# Designing a nanobody against the Klausavirus minor tail protein

The starting design is a 113-residue nanobody (VHH) directed at the minor tail protein of Klausavirus, shown here as what may be a single domain.

Target sequence: MKAKREPRTFDFRETYWGHNFSVHGVPTKKNPGKWKRGKFTGWTISTPRPQPGDRMIWQTKLGHIVAKITHVDPYRDPQDMAKVKGRILERVRE

Starting design: DVQLQASGGGSVQAGGSLRLSCVASQNVSSFNFVGWYRQVPGSQRERVALILNDRPQYAGSVEGRFTISRDNAKNSIYLQMNNLKPEDSAVYYCRAFLDDPYWGQGTQVTVSS

Residues are numbered sequentially along each chain, not by an antibody scheme. All structures and binding outcomes are computed, not measured.

The nanobody lies across target strands and neighbouring loops. In CDR1, F33 rests on the target's N20, S22 and I45. CDR2 gathers around the target's W17 and N20, with Q57 hydrogen-bonding to both, while CDR3 reaches H24, Y75 and M81. The framework also takes part: binder R45 and R47 form salt bridges with target D77 and D80.

Each trial mutates the best design so far, called the parent sequence, and is compared with it.

## Trial 1: L52N/L98G

Following L52N/L98G, the complex shows improved predicted binding. In CDR2, L52 packs against the target's T15 and N20, whereas N52 hydrogen-bonds to N20 and the backbone of F21. An amide plausibly suits these polar partners better than a hydrocarbon does. In CDR3, G98 gives up a backbone hydrogen bond to target H24 and only grazes W43 and Y75. Neither mutation is isolated, and both are carried forward.

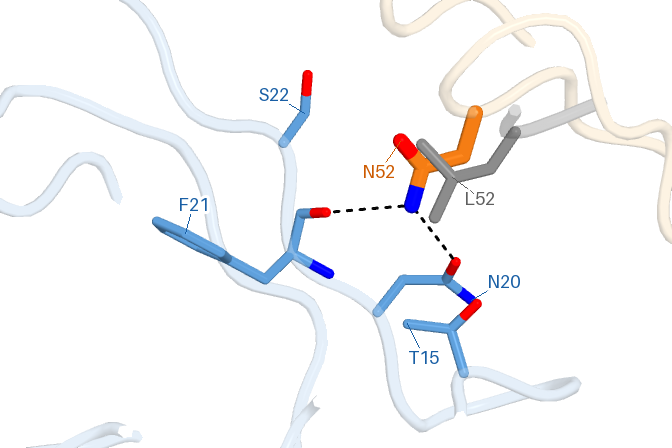
L52N beside target T15, N20, F21 and S22, with the old side chain gray, the new one orange and target residues blue. These views use one predicted model apiece and draw its polar contacts as dashes; the description keeps to bonds found in a majority of the models.

## Trial 2: F33G/L50F

Once F33G/L50F is introduced, the modelled interaction weakens. In the parent, F33 spans the target's N20, S22, W43, I45 and M81, but glycine only brushes W43. F50 in CDR2 keeps leucine's contacts with N20 and I45 and adds W43, apparently too little to replace the missing ring. The parent sequence stays.

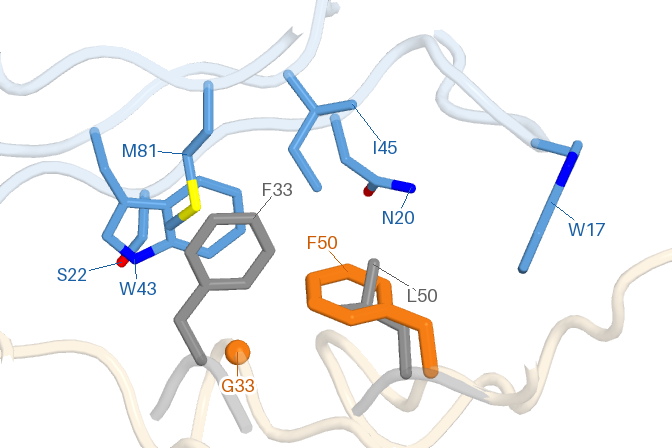
F33G and L50F with target W17, N20, S22, W43, I45 and M81.

## Trial 3: N52Y/G98L

The binder with N52Y/G98L should bind far less avidly than the parent sequence. Y52 retains the bond to the target's F21 backbone and packs on T15, F21 and S22, but the hydrogen bond to N20 disappears. L98 makes the same marginal contacts as glycine, so suspicion falls mainly on the bulky tyrosine. Both mutations are dropped.

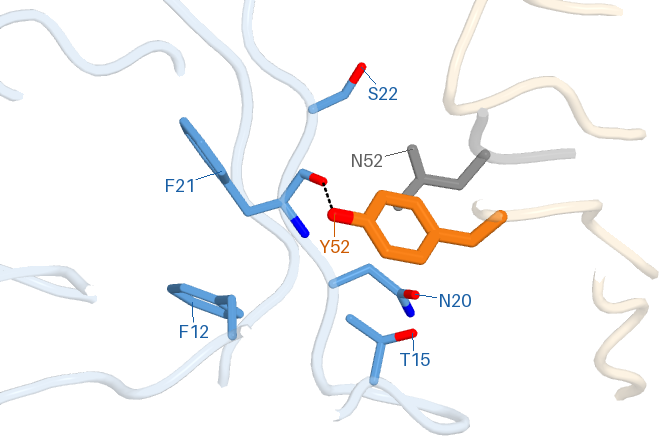
N52Y among target F12, T15, N20, F21 and S22.

## Trial 4: A59L/D99E

A59L/D99E in the binder: likely on par with the parent sequence. Position 59 in CDR2 leans on target W17 as either alanine or leucine. In CDR3, the longer E99 loses aspartate's salt bridge to target K83, while binder F33 and F97 pick up packing elsewhere. These changes may offset one another, and the parent is retained.

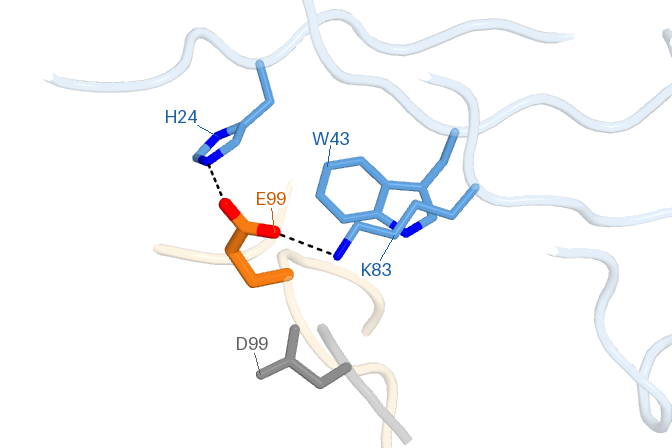
D99E near target H24, W43 and K83, with the old binder laid onto the new pose.

## Trial 5: N52Y/D99M

N52Y/D99M greatly weakens predicted binding. Y52 again loses the hydrogen bond to target N20, though it packs there. M99 trades the K83 salt bridge for packing and a backbone bond at target H24. Two large setbacks now share Y52, suggesting that this site prefers a small polar residue, although the lost charge may also matter. Neither mutation is kept.

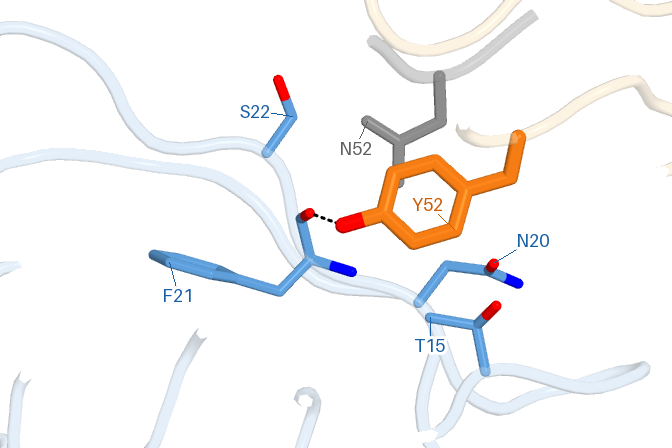
N52Y beside target T15, N20, F21 and S22.

## Trial 6: N32E/R95K

Here's my read on N32E/R95K: probably a loss in predicted affinity. E32 in CDR1 turns a faint contact with target S22 into a hydrogen bond. In CDR3, however, R95 bonds to the target's D77 backbone, and lysine finds no stable partner. Preserving a charge need not preserve the reach and geometry of arginine. The parent stands.

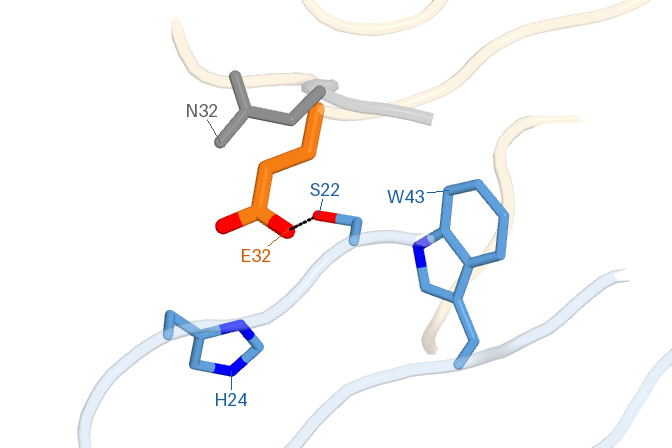
N32E near target S22, H24 and W43.

## Trial 7: Y58K/F97L

Following Y58K/F97L, the modelled complex shows impaired binding. L97 packs on target M81 just as phenylalanine does. Position 58 in CDR2 is peripheral, with tyrosine skimming target W17 and lysine skimming E14 and T15. Yet its neighbour Q57 loses its hold on Y16 and W17, so Y58 may help position the loop. The pair is discarded.

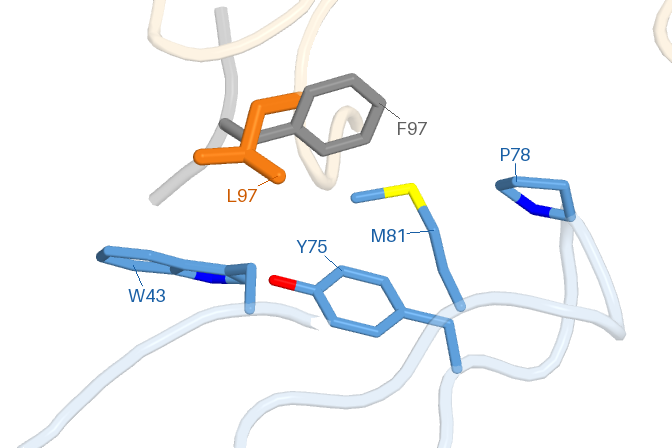
F97L with target W43, Y75, P78 and M81.

## Trial 8: N32L/Q57M

Once N32L/Q57M is introduced, the predicted interaction persists essentially unaltered. L32, like asparagine, hardly meets the target. M57 gives up glutamine's hydrogen bonds to N20 and the W17 backbone but packs along T15, Y16 and W17. Nonpolar contact may therefore substitute for those bonds. The parent is unchanged.

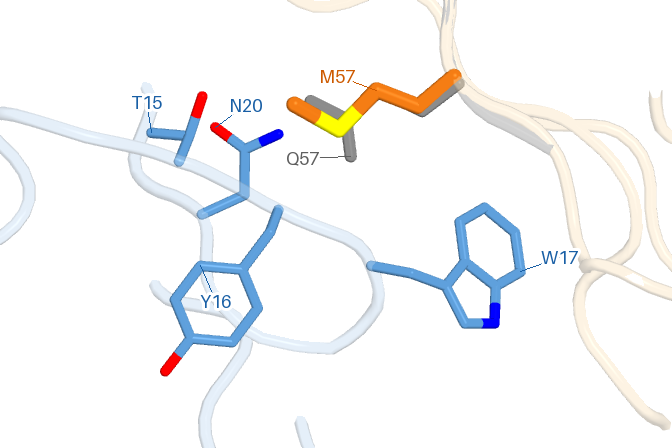
Q57M against target T15, Y16, W17 and N20.

## Trial 9: L50G/F97R

The binder with L50G/F97R is expected to bind far less avidly than the parent sequence. No reliable pose emerges, so the new contacts cannot be described. In the parent, L50 packs on target N20 and I45, and F97 on M81. Removing one hydrophobic side chain and putting a charge in place of the other plausibly undermines the central packing. Neither goes forward.

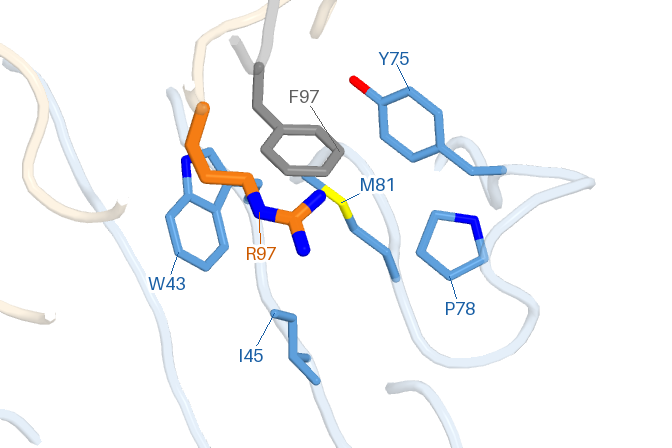
F97R with target W43, I45, Y75, P78 and M81.

## Trial 10: S29Y/F97L

S29Y/F97L in the binder: likely a better binder than the parent sequence. L97 keeps target M81 and adds W43, a hydrophobic pair that suits its branched side chain. Position 29 in CDR1 has no persistent target contact before or after. Since F97L also appears in the weaker design of trial 7, the accompanying mutation evidently matters, though these contacts reveal no role for Y29. Both mutations join the parent.

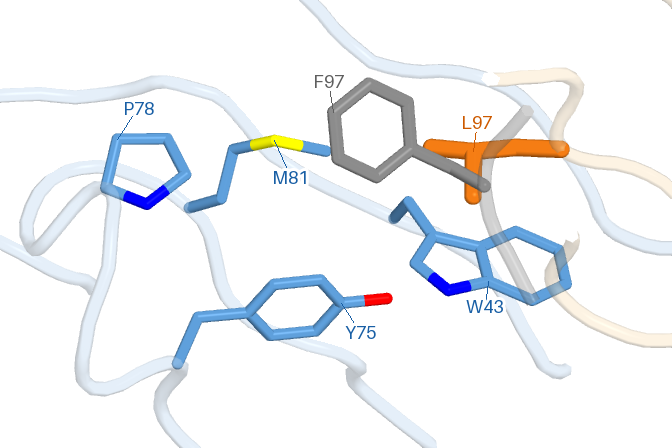
F97L beside target W43, Y75, P78 and M81.

## Trial 11: F33S/R95E

F33S/R95E sharply weakens computed binding. F33 packs on target S22 and I45 in this parent, whereas serine reaches only W43. R95 lies against target Y75, while glutamate merely grazes M81 and brings negative charge toward a loop containing D77 and D80. Lost packing and repulsion could both contribute. The parent remains.

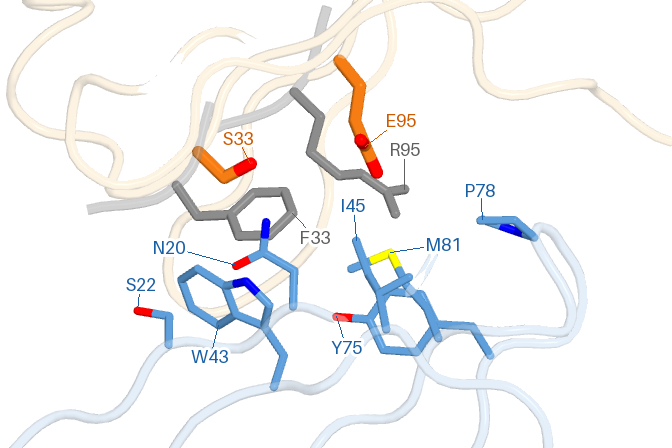
F33S and R95E with target N20, S22, W43, I45, Y75, P78 and M81.

## Trial 12: Q57L/R95V

Here's my read on Q57L/R95V: probably a large loss in predicted affinity. The complex has no dependable pose. Leucine cannot make Q57's hydrogen bonds to target W17 and N20, and valine may be too short to replace R95 against Y75. Methionine is tolerated at 57, so losing those bonds is unlikely to be the whole explanation. Both mutations are set aside.

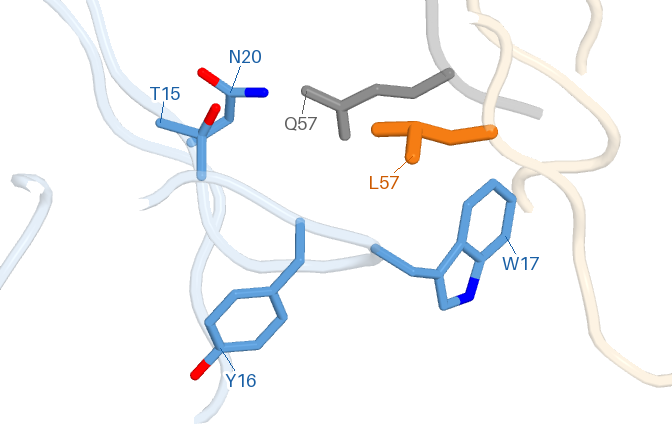
Q57L with target T15, Y16, W17 and N20.

## Trial 13: Q57Y/G98S

Following Q57Y/G98S, the complex shows about the same predicted binding. Y57 replaces glutamine's hydrogen bonds with one to target T15 and packs across T15, Y16, W17 and N20. S98 adds a backbone bond to target Y75, and binder L50 shifts from W17 to N20 and I45. New contacts do not guarantee a net gain, and the parent is kept.

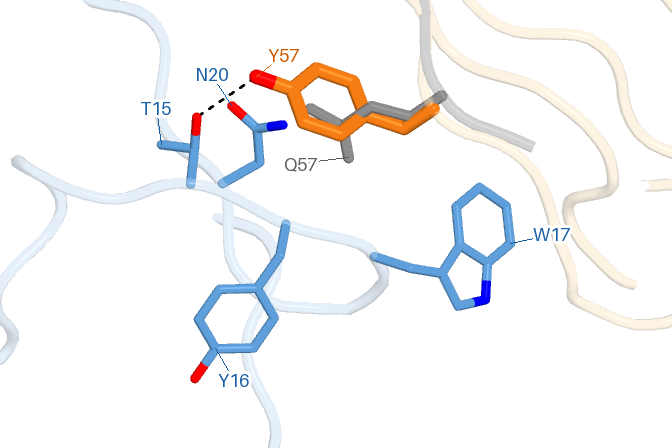
Q57Y against target T15, Y16, W17 and N20.

## Trial 14: L50I/R95H

Once L50I/R95H is introduced, the modelled interaction holds roughly steady. I50 loosens leucine's contact with target W17, and H95 leaves Y75 to brush M81. Meanwhile, binder Q44, D99 and P101 gain contacts with target Q79, K83 and M81, respectively, which may compensate. Arginine is thus not indispensable at 95, but the parent stays.

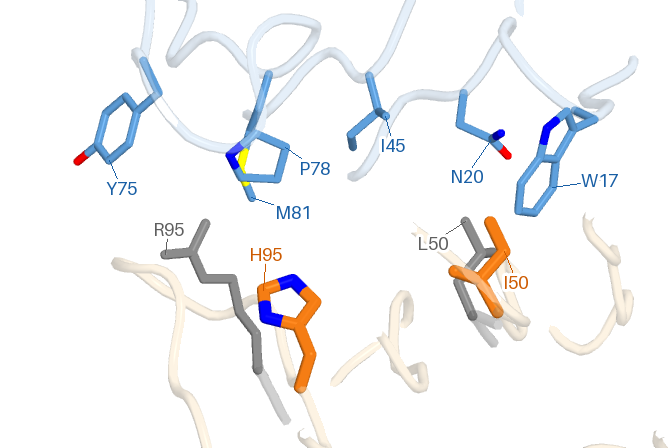
L50I and R95H with target W17, N20, I45, Y75, P78 and M81.

## Trial 15: L50V/D99G

The binder with L50V/D99G should bind much less avidly than the parent sequence. The shorter V50 scarcely reaches target W17, and position 99 only grazes W43 as either residue. These small contact changes do not explain so large a drop, though glycine might make CDR3 too flexible. The pair is dropped.

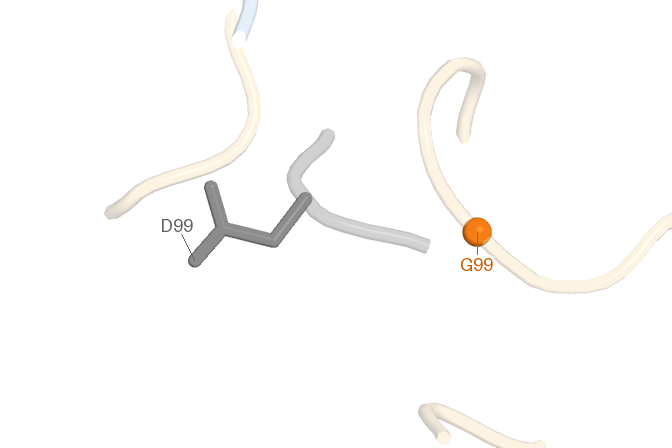
D99G with the old binder laid onto the new pose and no target residue close enough to draw.

## Trial 16: Q57F/G98D

Q57F/G98D in the binder: likely a better binder than the parent sequence. F57 exchanges glutamine's hydrogen bonds for packing across target T15, Y16, W17 and N20, a partly aromatic patch suited to a ring. D98 gains a backbone bond to target Y75. Binder L50 moves to N20 and I45, and R55 bonds to T15. Trial 13 makes similar contacts without a gain, so the advantage could come from the less polar ring, the aspartate or both. Both are carried forward.

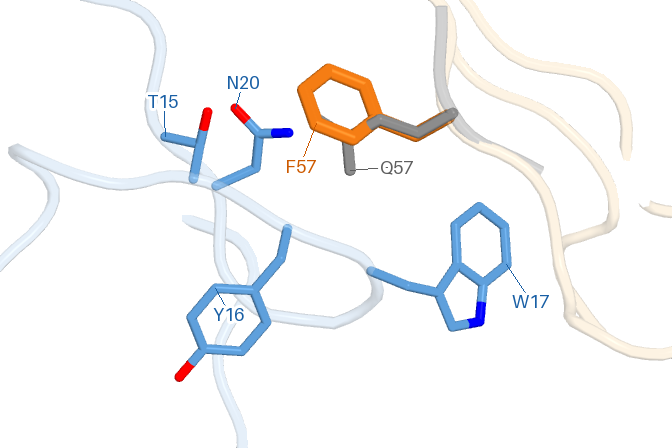
Q57F against target T15, Y16, W17 and N20.

## The final design

The best design is that of trial 16, predicted to bind far better than the start and modelled with a confident interface. It carries S29Y/L52N/Q57F/F97L/L98D. In this complex, binder Y29 does reach the target, packing on H24 and W43.

Final design: DVQLQASGGGSVQAGGSLRLSCVASQNVYSFNFVGWYRQVPGSQRERVALINNDRPFYAGSVEGRFTISRDNAKNSIYLQMNNLKPEDSAVYYCRALDDDPYWGQGTQVTVSS

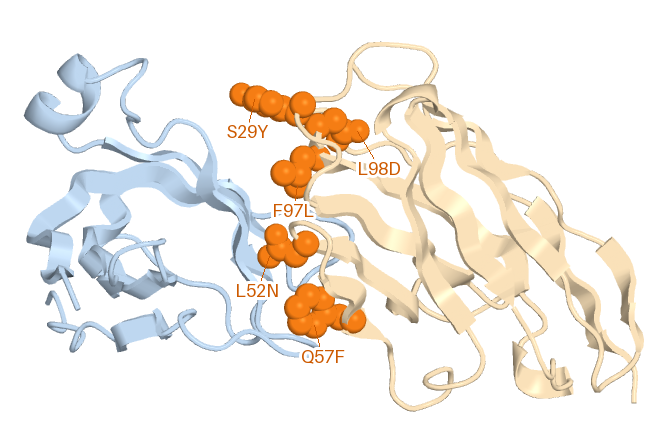
The whole final complex, with the target pale blue, the binder pale orange and side chains that differ from the start as orange spheres.

## What this target wants from a binder

Because the mutations come in pairs, these preferences are inferences. The predictions favor a hydrophobic centre over the target's W43, I45 and M81, supplied by an aromatic ring at binder position 33, a leucine-sized residue at 50 and leucine at 97. They favor asparagine at 52 to bond with target N20 and F21, and phenylalanine at 57 to cover T15 through W17.

Around that centre, the best design keeps binder R45 and R47 paired with target D77 and D80, although these arginines are never varied. It also has R95 and the D98 backbone engaging the target's Y75–D77 stretch, and D99 paired with K83. Histidine at 95 and glutamate at 99 appear tolerable.

The predictions argue against small residues at binder positions 33 and 50, tyrosine at 52, and loss of the acid at 99. Lysine at 58, arginine at 97, and lysine, glutamate or valine at 95 also occur only in designs predicted to bind more weakly.